# A Helical Minibinder Against Archaeal Ribosomal Protein S3Ae

The surface that the binder covered on the archaeal 30S ribosomal protein S3Ae ran from one helix, through a short loop and across neighbouring strands, to another helix. Small hydrophobic side chains lay there among serines, aspartates and the long side chains of arginine and lysine. Everything said here about binding, structures and outcomes alike, rests on computational prediction rather than measurement.

The target sequence was: MAKAVIQKNWYEIQAPDIFNVDSITETPAEKDSQVQGRRVKESLNEVMDDTDKYYVDVSMRVTEVEGNKAFAEIDGMECSSEFVSRMIRKRSDRFDLVHDVTTEDDREVRVKIVGGTLKKTSSATLNAVRNELEDILDEKASEQMYNEFMENIFLDKVQEDLRDKANEIYPFRELEIRKTELKE

The starting binder, with 65 residues and two helices, was: MTEEEKEAAFWALFQEFERWFDEAEAARIQMVAETGDKEEATKAFEERYDVMNDDFLARLAEIFS

Structure prediction before any mutation:
């Protein structure tokens, strides 16, 4: 029986098409199956030019390997704890929303929103805001493919619509998507 | 406390509140499933949220006092 030759190959992890880079990094493995499912986390500023969101990290996961290339998809995003701390430490009622949406291409995304109102208000007012934002998230997700939905989050376009609706109901000091998770 | 300790304490508190929020939301959903009364479930959630938010603000003040 011939002894197996242990030889690493270098795979280029390819960024999703919405990003301004082709390759994120290289990773060594003996075979394709070892690369599948590998995770990469990058600052949004390292992969996308049109945002000044220095506080956002993007998580990605290899879903397909072809030759020496490993194709990644976005697994989620998250704001830094420092950014969240600065946003919430101000005097205002804390607002939270966790909502699961389904994109046009049937991807299920958990969206976590945090914010604070300009002045103290009732839980009933916060619930009214929460319900309206859930409706907007459902509508926007159902009209977009997953990558398009995430791109619009990175460009602050989803958040702009959320802030507009929230402020129609009650004034907010801050309102941000602090984290998303691709379920599955 | 040092600034690093305050930041770590804040983040622990933030995550604790997040778990409480998840629990409160789960309880609301279960109450709707069991009773069919969305208004009762919403009222219970609002009362719980007010308690949780008051606790959060008090503990936040302790960290940054």
């Amino acid at each position: 029986m011939a002894k197996a030759v242990i030889q690493k190959n270098w795979y280029e992890i390819q960024a999703p098409d919405i990003f301004n880079v082709d390759s994120i990094t290289e990773t060594p493995a003996e075979k394709d199956s070892q690369v599948q499912g590998r995770r990469v986390k990058e600052s949004l500023n390292e992969v996308m030019d049109d945002t000044d969101k220095y506080y956002v990290d993007v998580s990605m996961r290899v879903t397909e390997v072809e030759g020496n290339k490993a194709f990644a998809e976005i697994d989620g995003m998250e704001c830094s704890s420092e950014f969240v701390s600065r946003m919430i430490r101000k005097r205002s009622d804390r607002f939270d929303l966790v909502h699961d949406v389904t994109t046009e291409d049937d991807r299920e995304v958990r969206v976590k929103i945090v914010g604070g109102t300009l002045k103290k208000t009732s839980s009933a007012t916060l619930n009214a805001v929460r319900n309206e934002l859930e409706d907007i998230l459902d509508e926007k997700a159902s009209e977009q493919m997953y990558n398009e939905f995430m791109e619009n989050i990175f460009l602050d376009k989803v958040q702009e619509d959320l802030r507009d609706k929230a402020n129609e109901i009650y004034p907010f000091r801050e309102l941000e998507i602090r984290k998303t998770e691709l379920k599955e | 406390m040092t600034e690093e300790e305050k930041e770590a304490a804040f983040w622990a508190l933030f995550q604790e509140f997040e778990r409480w929020f998840d629990e409160a939301e789960a309880a609301r959903i279960q109450m709707v499933a069991e009773t069919g009364d969305k208004e009762e479930a919403t009222k219970a959630f609002e009362e719980r949220y007010d308690v949780m938010n008051d606790d959060f603000l008090a503990r936040l003040a302790e960290i940054f006092s």

Each variant carried one swap in the binder and was compared with the incumbent, the best design up to that point.

## The first helix against the target's strands

The opening swap, Glu18 to Lys, replaced a residue that formed salt bridges with the target's Lys112 and Arg178. When it was introduced into the incumbent, predicted binding declined sharply. The variant could not be placed reliably on the target, probably because reversing the charge turned attraction into repulsion.

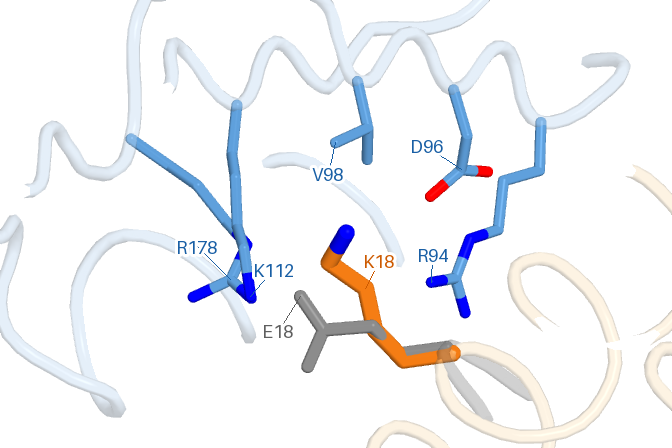
Glu18 to Lys is laid onto the earlier pose, with the old side chain gray, the new one orange, and target residues including Lys112 and Arg178 blue. In every panel, a dashed line is a polar contact in that particular model; the description keeps to bonds found in a majority of the models.

Phe17 to Val changed the neighbouring residue, whose ring lay against the target's Arg94 and Asp96. In the prediction, this variant looked like a long step backward. No dependable binding mode emerged, and the short, branched valine may have been unable to reach the surface that the ring had covered.

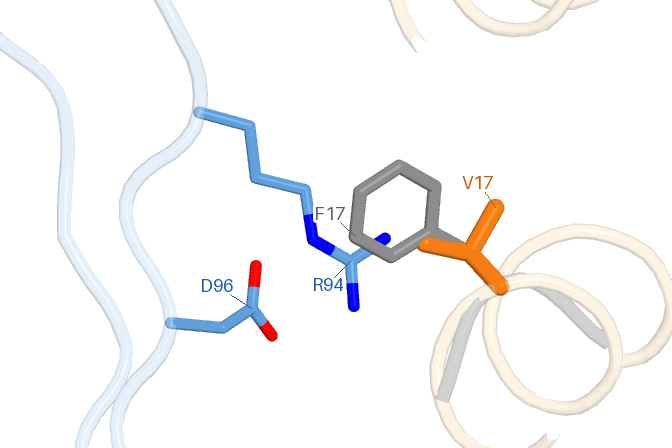
Phe17 to Val is laid onto the earlier pose beside target Arg94 and Asp96.

Phe17 to Met put a longer, flexible side chain in place of the same ring at Arg94 and Asp96. Bearing this swap, the binder was predicted to bind much less strongly. Its placement was again uncertain. Together, valine and methionine suggested that the site needed the flat face of a ring as well as hydrophobicity.

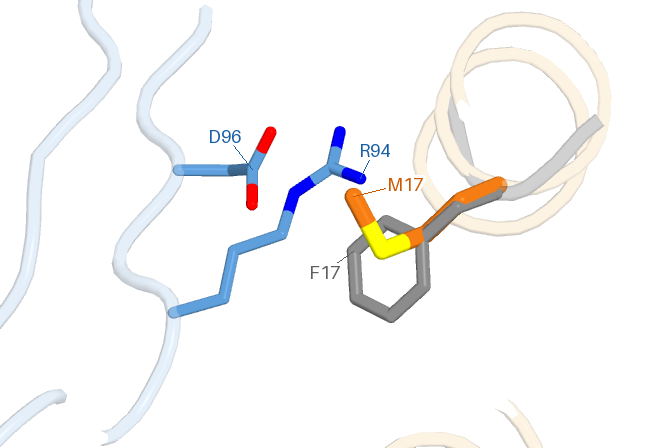
Phe17 to Met is laid onto the earlier pose beside target Arg94 and Asp96.

## The second helix at the margin

Phe45 to Ile altered a residue that only grazed the target's Arg130 and Asn127. The swap seemed to leave predicted affinity lower. The model settled on no clear pose, and so faint an original contact explained little. The ring may have helped the binder's own helices pack together.

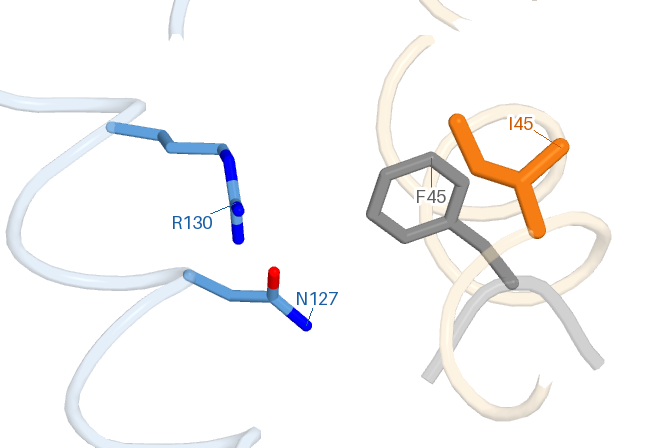
Phe45 to Ile is shown with target Asn127 and Arg130.

Ala44 to Val enlarged a residue that had no consistent contact with the target. When valine was introduced, modelled binding fell steeply. The complex became poorly defined, for reasons the contacts did not reveal. Valine suits helices less well than alanine and may have disturbed the fold.

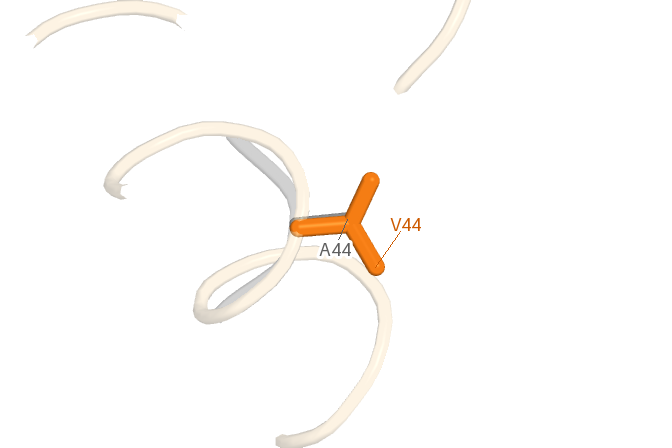
Ala44 to Val is laid onto the earlier pose, with no target residue close enough to draw.

## The target's helix and nearby basic residues

Trp11 to Gln exchanged an indole that rested on the target's Ser81 and Val84 for an amide. As modelled, the variant looked like a serious setback. It had no trustworthy pose, perhaps because a smaller, polar side chain could not cover the helix as the broad ring had.

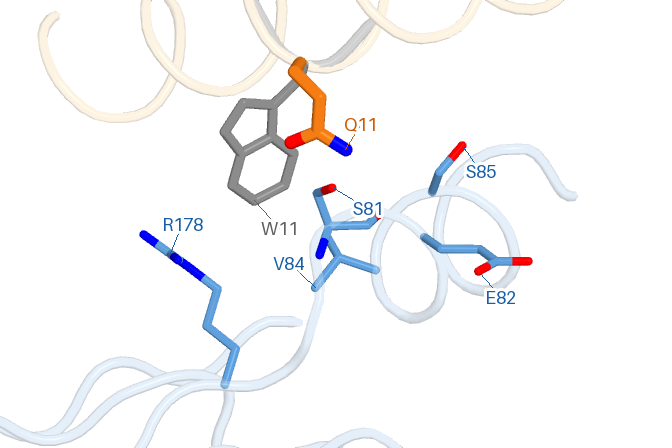
Trp11 to Gln is laid onto the earlier pose near target Ser81, Glu82, Val84 and Ser85.

Phe64 to Gln changed a residue near the binder's C-terminus that leaned on the target's Arg89. With this swap, the binder was expected to hold the target far more weakly. New contacts could not be assigned, but loss of the ring's packing against arginine was a plausible cause.

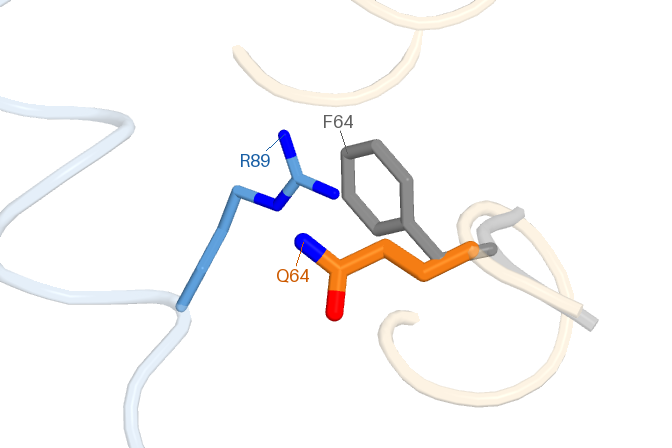
Phe64 to Gln is laid onto the earlier pose beside target Arg89.

Glu18 to Gln neutralised the partner of the target's Lys112 and Arg178 while preserving its shape. This appeared to leave computed affinity lower, and no reliable pose was found. The decline was milder than with lysine, consistent with a site that preferred a negative charge and was least tolerant of a positive one.

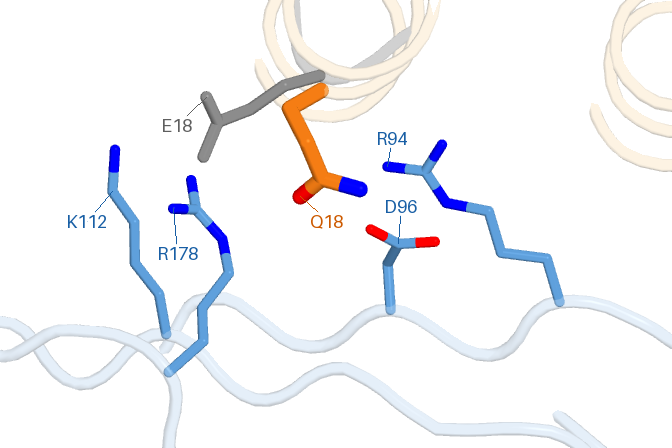
Glu18 to Gln is laid onto the earlier pose near target Arg94, Asp96, Lys112 and Arg178.

Phe64 to Tyr added a hydroxyl to the ring that lay against the target's Arg89. When this swap entered the incumbent, predicted binding dropped markedly. The pose was too uncertain to show why, although both glutamine and tyrosine brought polarity to a position that may have needed a nonpolar ring. The starting design remained the incumbent.

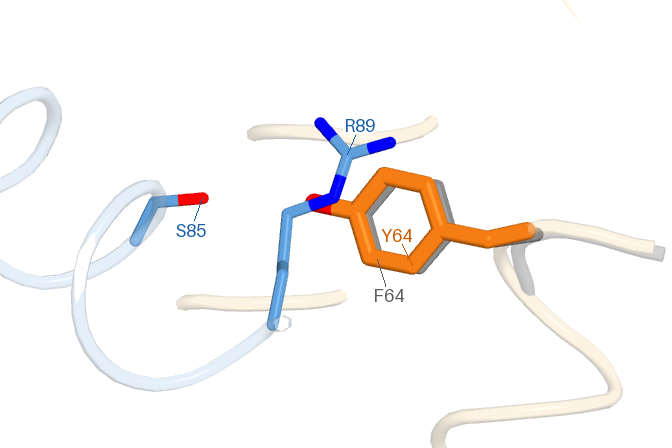
Phe64 to Tyr is laid onto the earlier pose beside target Ser85 and Arg89.

## Where the target's helix meets its loop

Leu60 to Lys put a charge on a second-helix position that also rested against the target's Arg89. In the prediction, the variant looked like a large improvement, and it became the incumbent. Lys60 hydrogen-bonded to the backbone of the target's Ile88, Arg89 and Arg91. The end of a helix exposes carbonyl oxygens, and capping them probably explained why lysine suited such a basic neighbourhood.

The binder also shifted. Its Phe10 moved from target Ser85 to Arg89, its Trp11 left Val84 and picked up Glu82 and Ser85, and its Glu7 lost a hydrogen bond to Ser85.

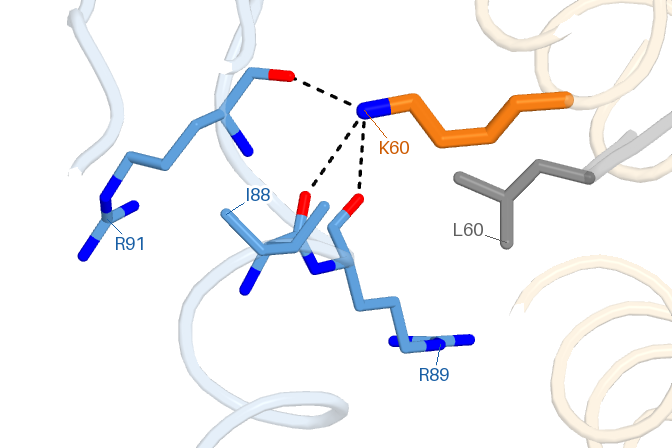
Leu60 to Lys is shown with target Ile88, Arg89 and Arg91.

Leu57 to Gln, made with Lys60 in place, changed a residue lying against the target's Asp93. The swap seemed to leave predicted affinity higher and was carried forward. Gln57 kept that contact, while the binder's Lys60 gained a hydrogen bond to the backbone of target Ser92. A polar side chain was probably a better neighbour than leucine for the aspartate.

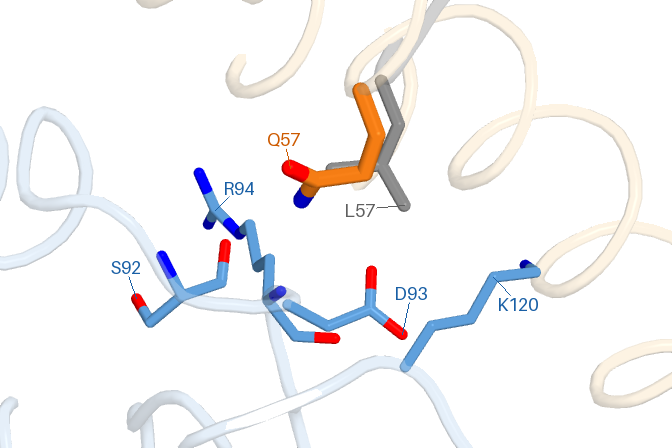
Leu57 to Gln is shown with target Ser92, Asp93, Arg94 and Lys120.

Glu7 to Gln neutralised a residue that by then formed a salt bridge with the target's Arg89. Bearing the amide, the binder was predicted to bind far less strongly, and the incumbent stood. Gln7 only brushed target Ser85 and Arg89, and the binder's Glu25 lost contact with target Val98. The charge pair may have steadied the whole first helix.

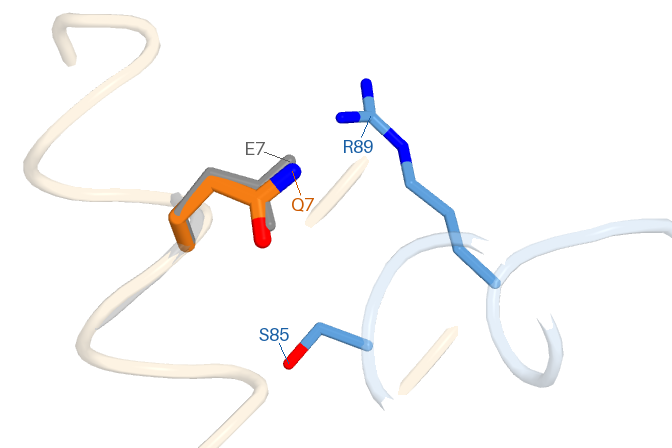
Glu7 to Gln is shown near target Ser85 and Arg89, with the old binder laid onto the new pose.

## Along the target's strand from Asp93 to Val98

Phe21 to Tyr added a hydroxyl to a ring seated on the target's Asp96 and Val98. When it was introduced, computed binding declined steeply, so phenylalanine stayed. Tyr21 touched the same residues, leaving the loss unexplained by contacts. The hydroxyl may have been partly buried without a hydrogen-bonding partner.

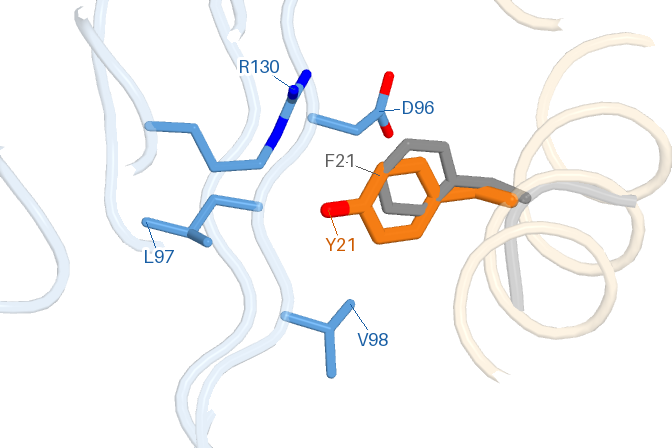
Phe21 to Tyr is shown near target Asp96, Leu97, Val98 and Arg130, with the old binder laid onto the new pose.

Glu46 to Tyr replaced a second-helix residue that hydrogen-bonded to the target's Asn127. As modelled, this variant looked like an improvement, and it took over as incumbent. Tyr46 lay against target Leu97 and Arg130 and hydrogen-bonded to the backbone of Val98, while the binder's Phe14 gained contact with target Ser81. Tyrosine probably suited the site because both its ring and its hydroxyl could find partners.

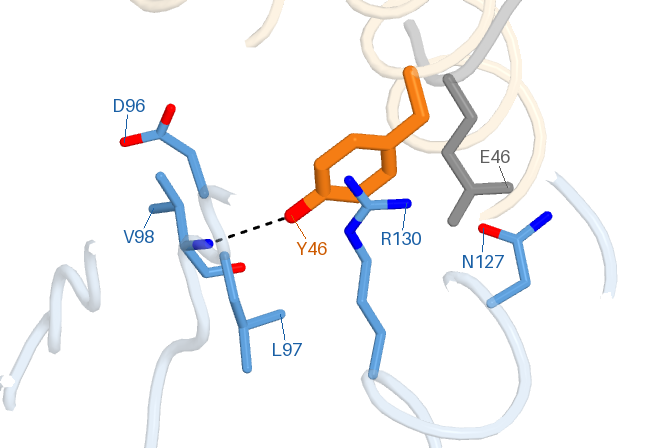
Glu46 to Tyr is shown with target Leu97, Val98, Asn127 and Arg130.

Phe21 to Asn substituted a small amide for the ring on the target's Asp96 and Val98. It appeared to leave predicted affinity lower and was not kept. Asn21 scarcely reached target Arg94 and Asp96, and the binder's Glu7 lost its packing against target Arg89. Taken with the tyrosine result, this suggested a preference for a bulky, wholly nonpolar side chain.

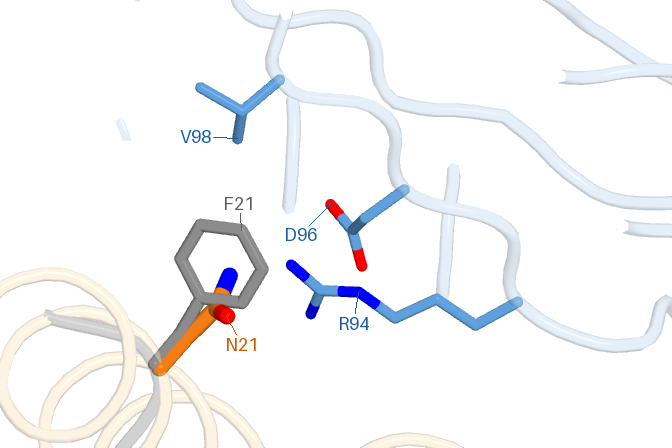
Phe21 to Asn is shown with target Arg94, Asp96 and Val98.

Gln57 to His changed the residue resting on the target's Asp93. Bearing histidine, the binder was predicted to bind with about the same strength, and the incumbent kept glutamine. His57 held the contact with Asp93, although the binder's Lys60 lost its bond to the backbone of target Ser92. Polarity at position 57 therefore seemed a likelier source of the earlier gain than that bond.

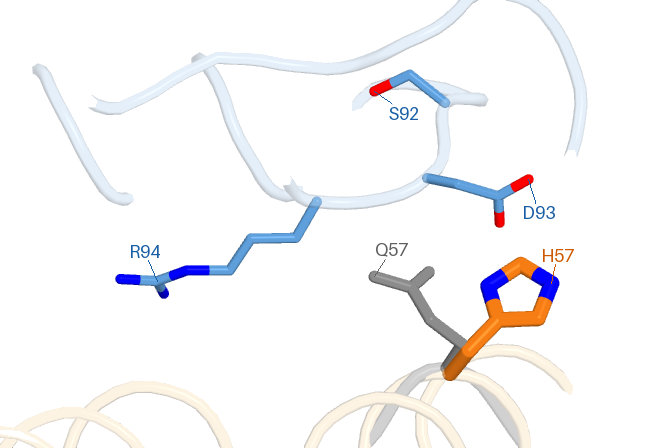
Gln57 to His is shown with target Ser92, Asp93 and Arg94.

## The interface as a whole

The best design combined Leu60 to Lys, Leu57 to Gln and Glu46 to Tyr. It was predicted to bind far better than the starting design, and its interface was modelled with confidence.

Its sequence was: MTEEEKEAAFWALFQEFERWFDEAEAARIQMVAETGDKEEATKAFYERYDVMNDDFQARKAEIFS

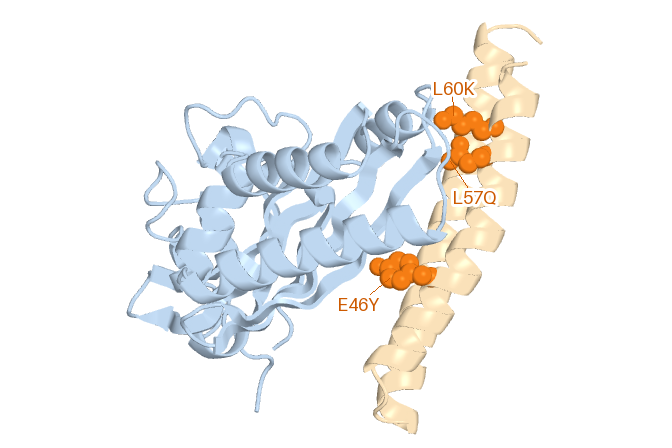
The final complex is shown with the target pale blue, the binder pale orange, and the side chains that differ from the start as orange spheres.

On the binder's first helix, the predictions favoured aromatic rings interspersed with acids. Trp11 covered the target's helix, Phe17 lay on target Arg94, and Phe21 sat on Asp96 and Val98. Glu7 paired with target Arg89, and Glu18, in the final pose, with Arg94 and Arg178. The binder's Phe10 and Phe14 also lined this face but were never varied.

On the second helix, the predictions favoured lysine at 60 to bond to the backbone where the target's helix ended, a polar residue at 57 beside target Asp93, tyrosine at 46 against Leu97 and Arg130, and phenylalanine at 64 against Arg89. They disfavoured removing the negative charge at binder positions 7 or 18, giving up the rings at 11, 17, 21 or 64, and adding a hydroxyl at 21 or 64. They also favoured keeping the binder's Ala44 and Phe45, even though these made little or no contact with the target.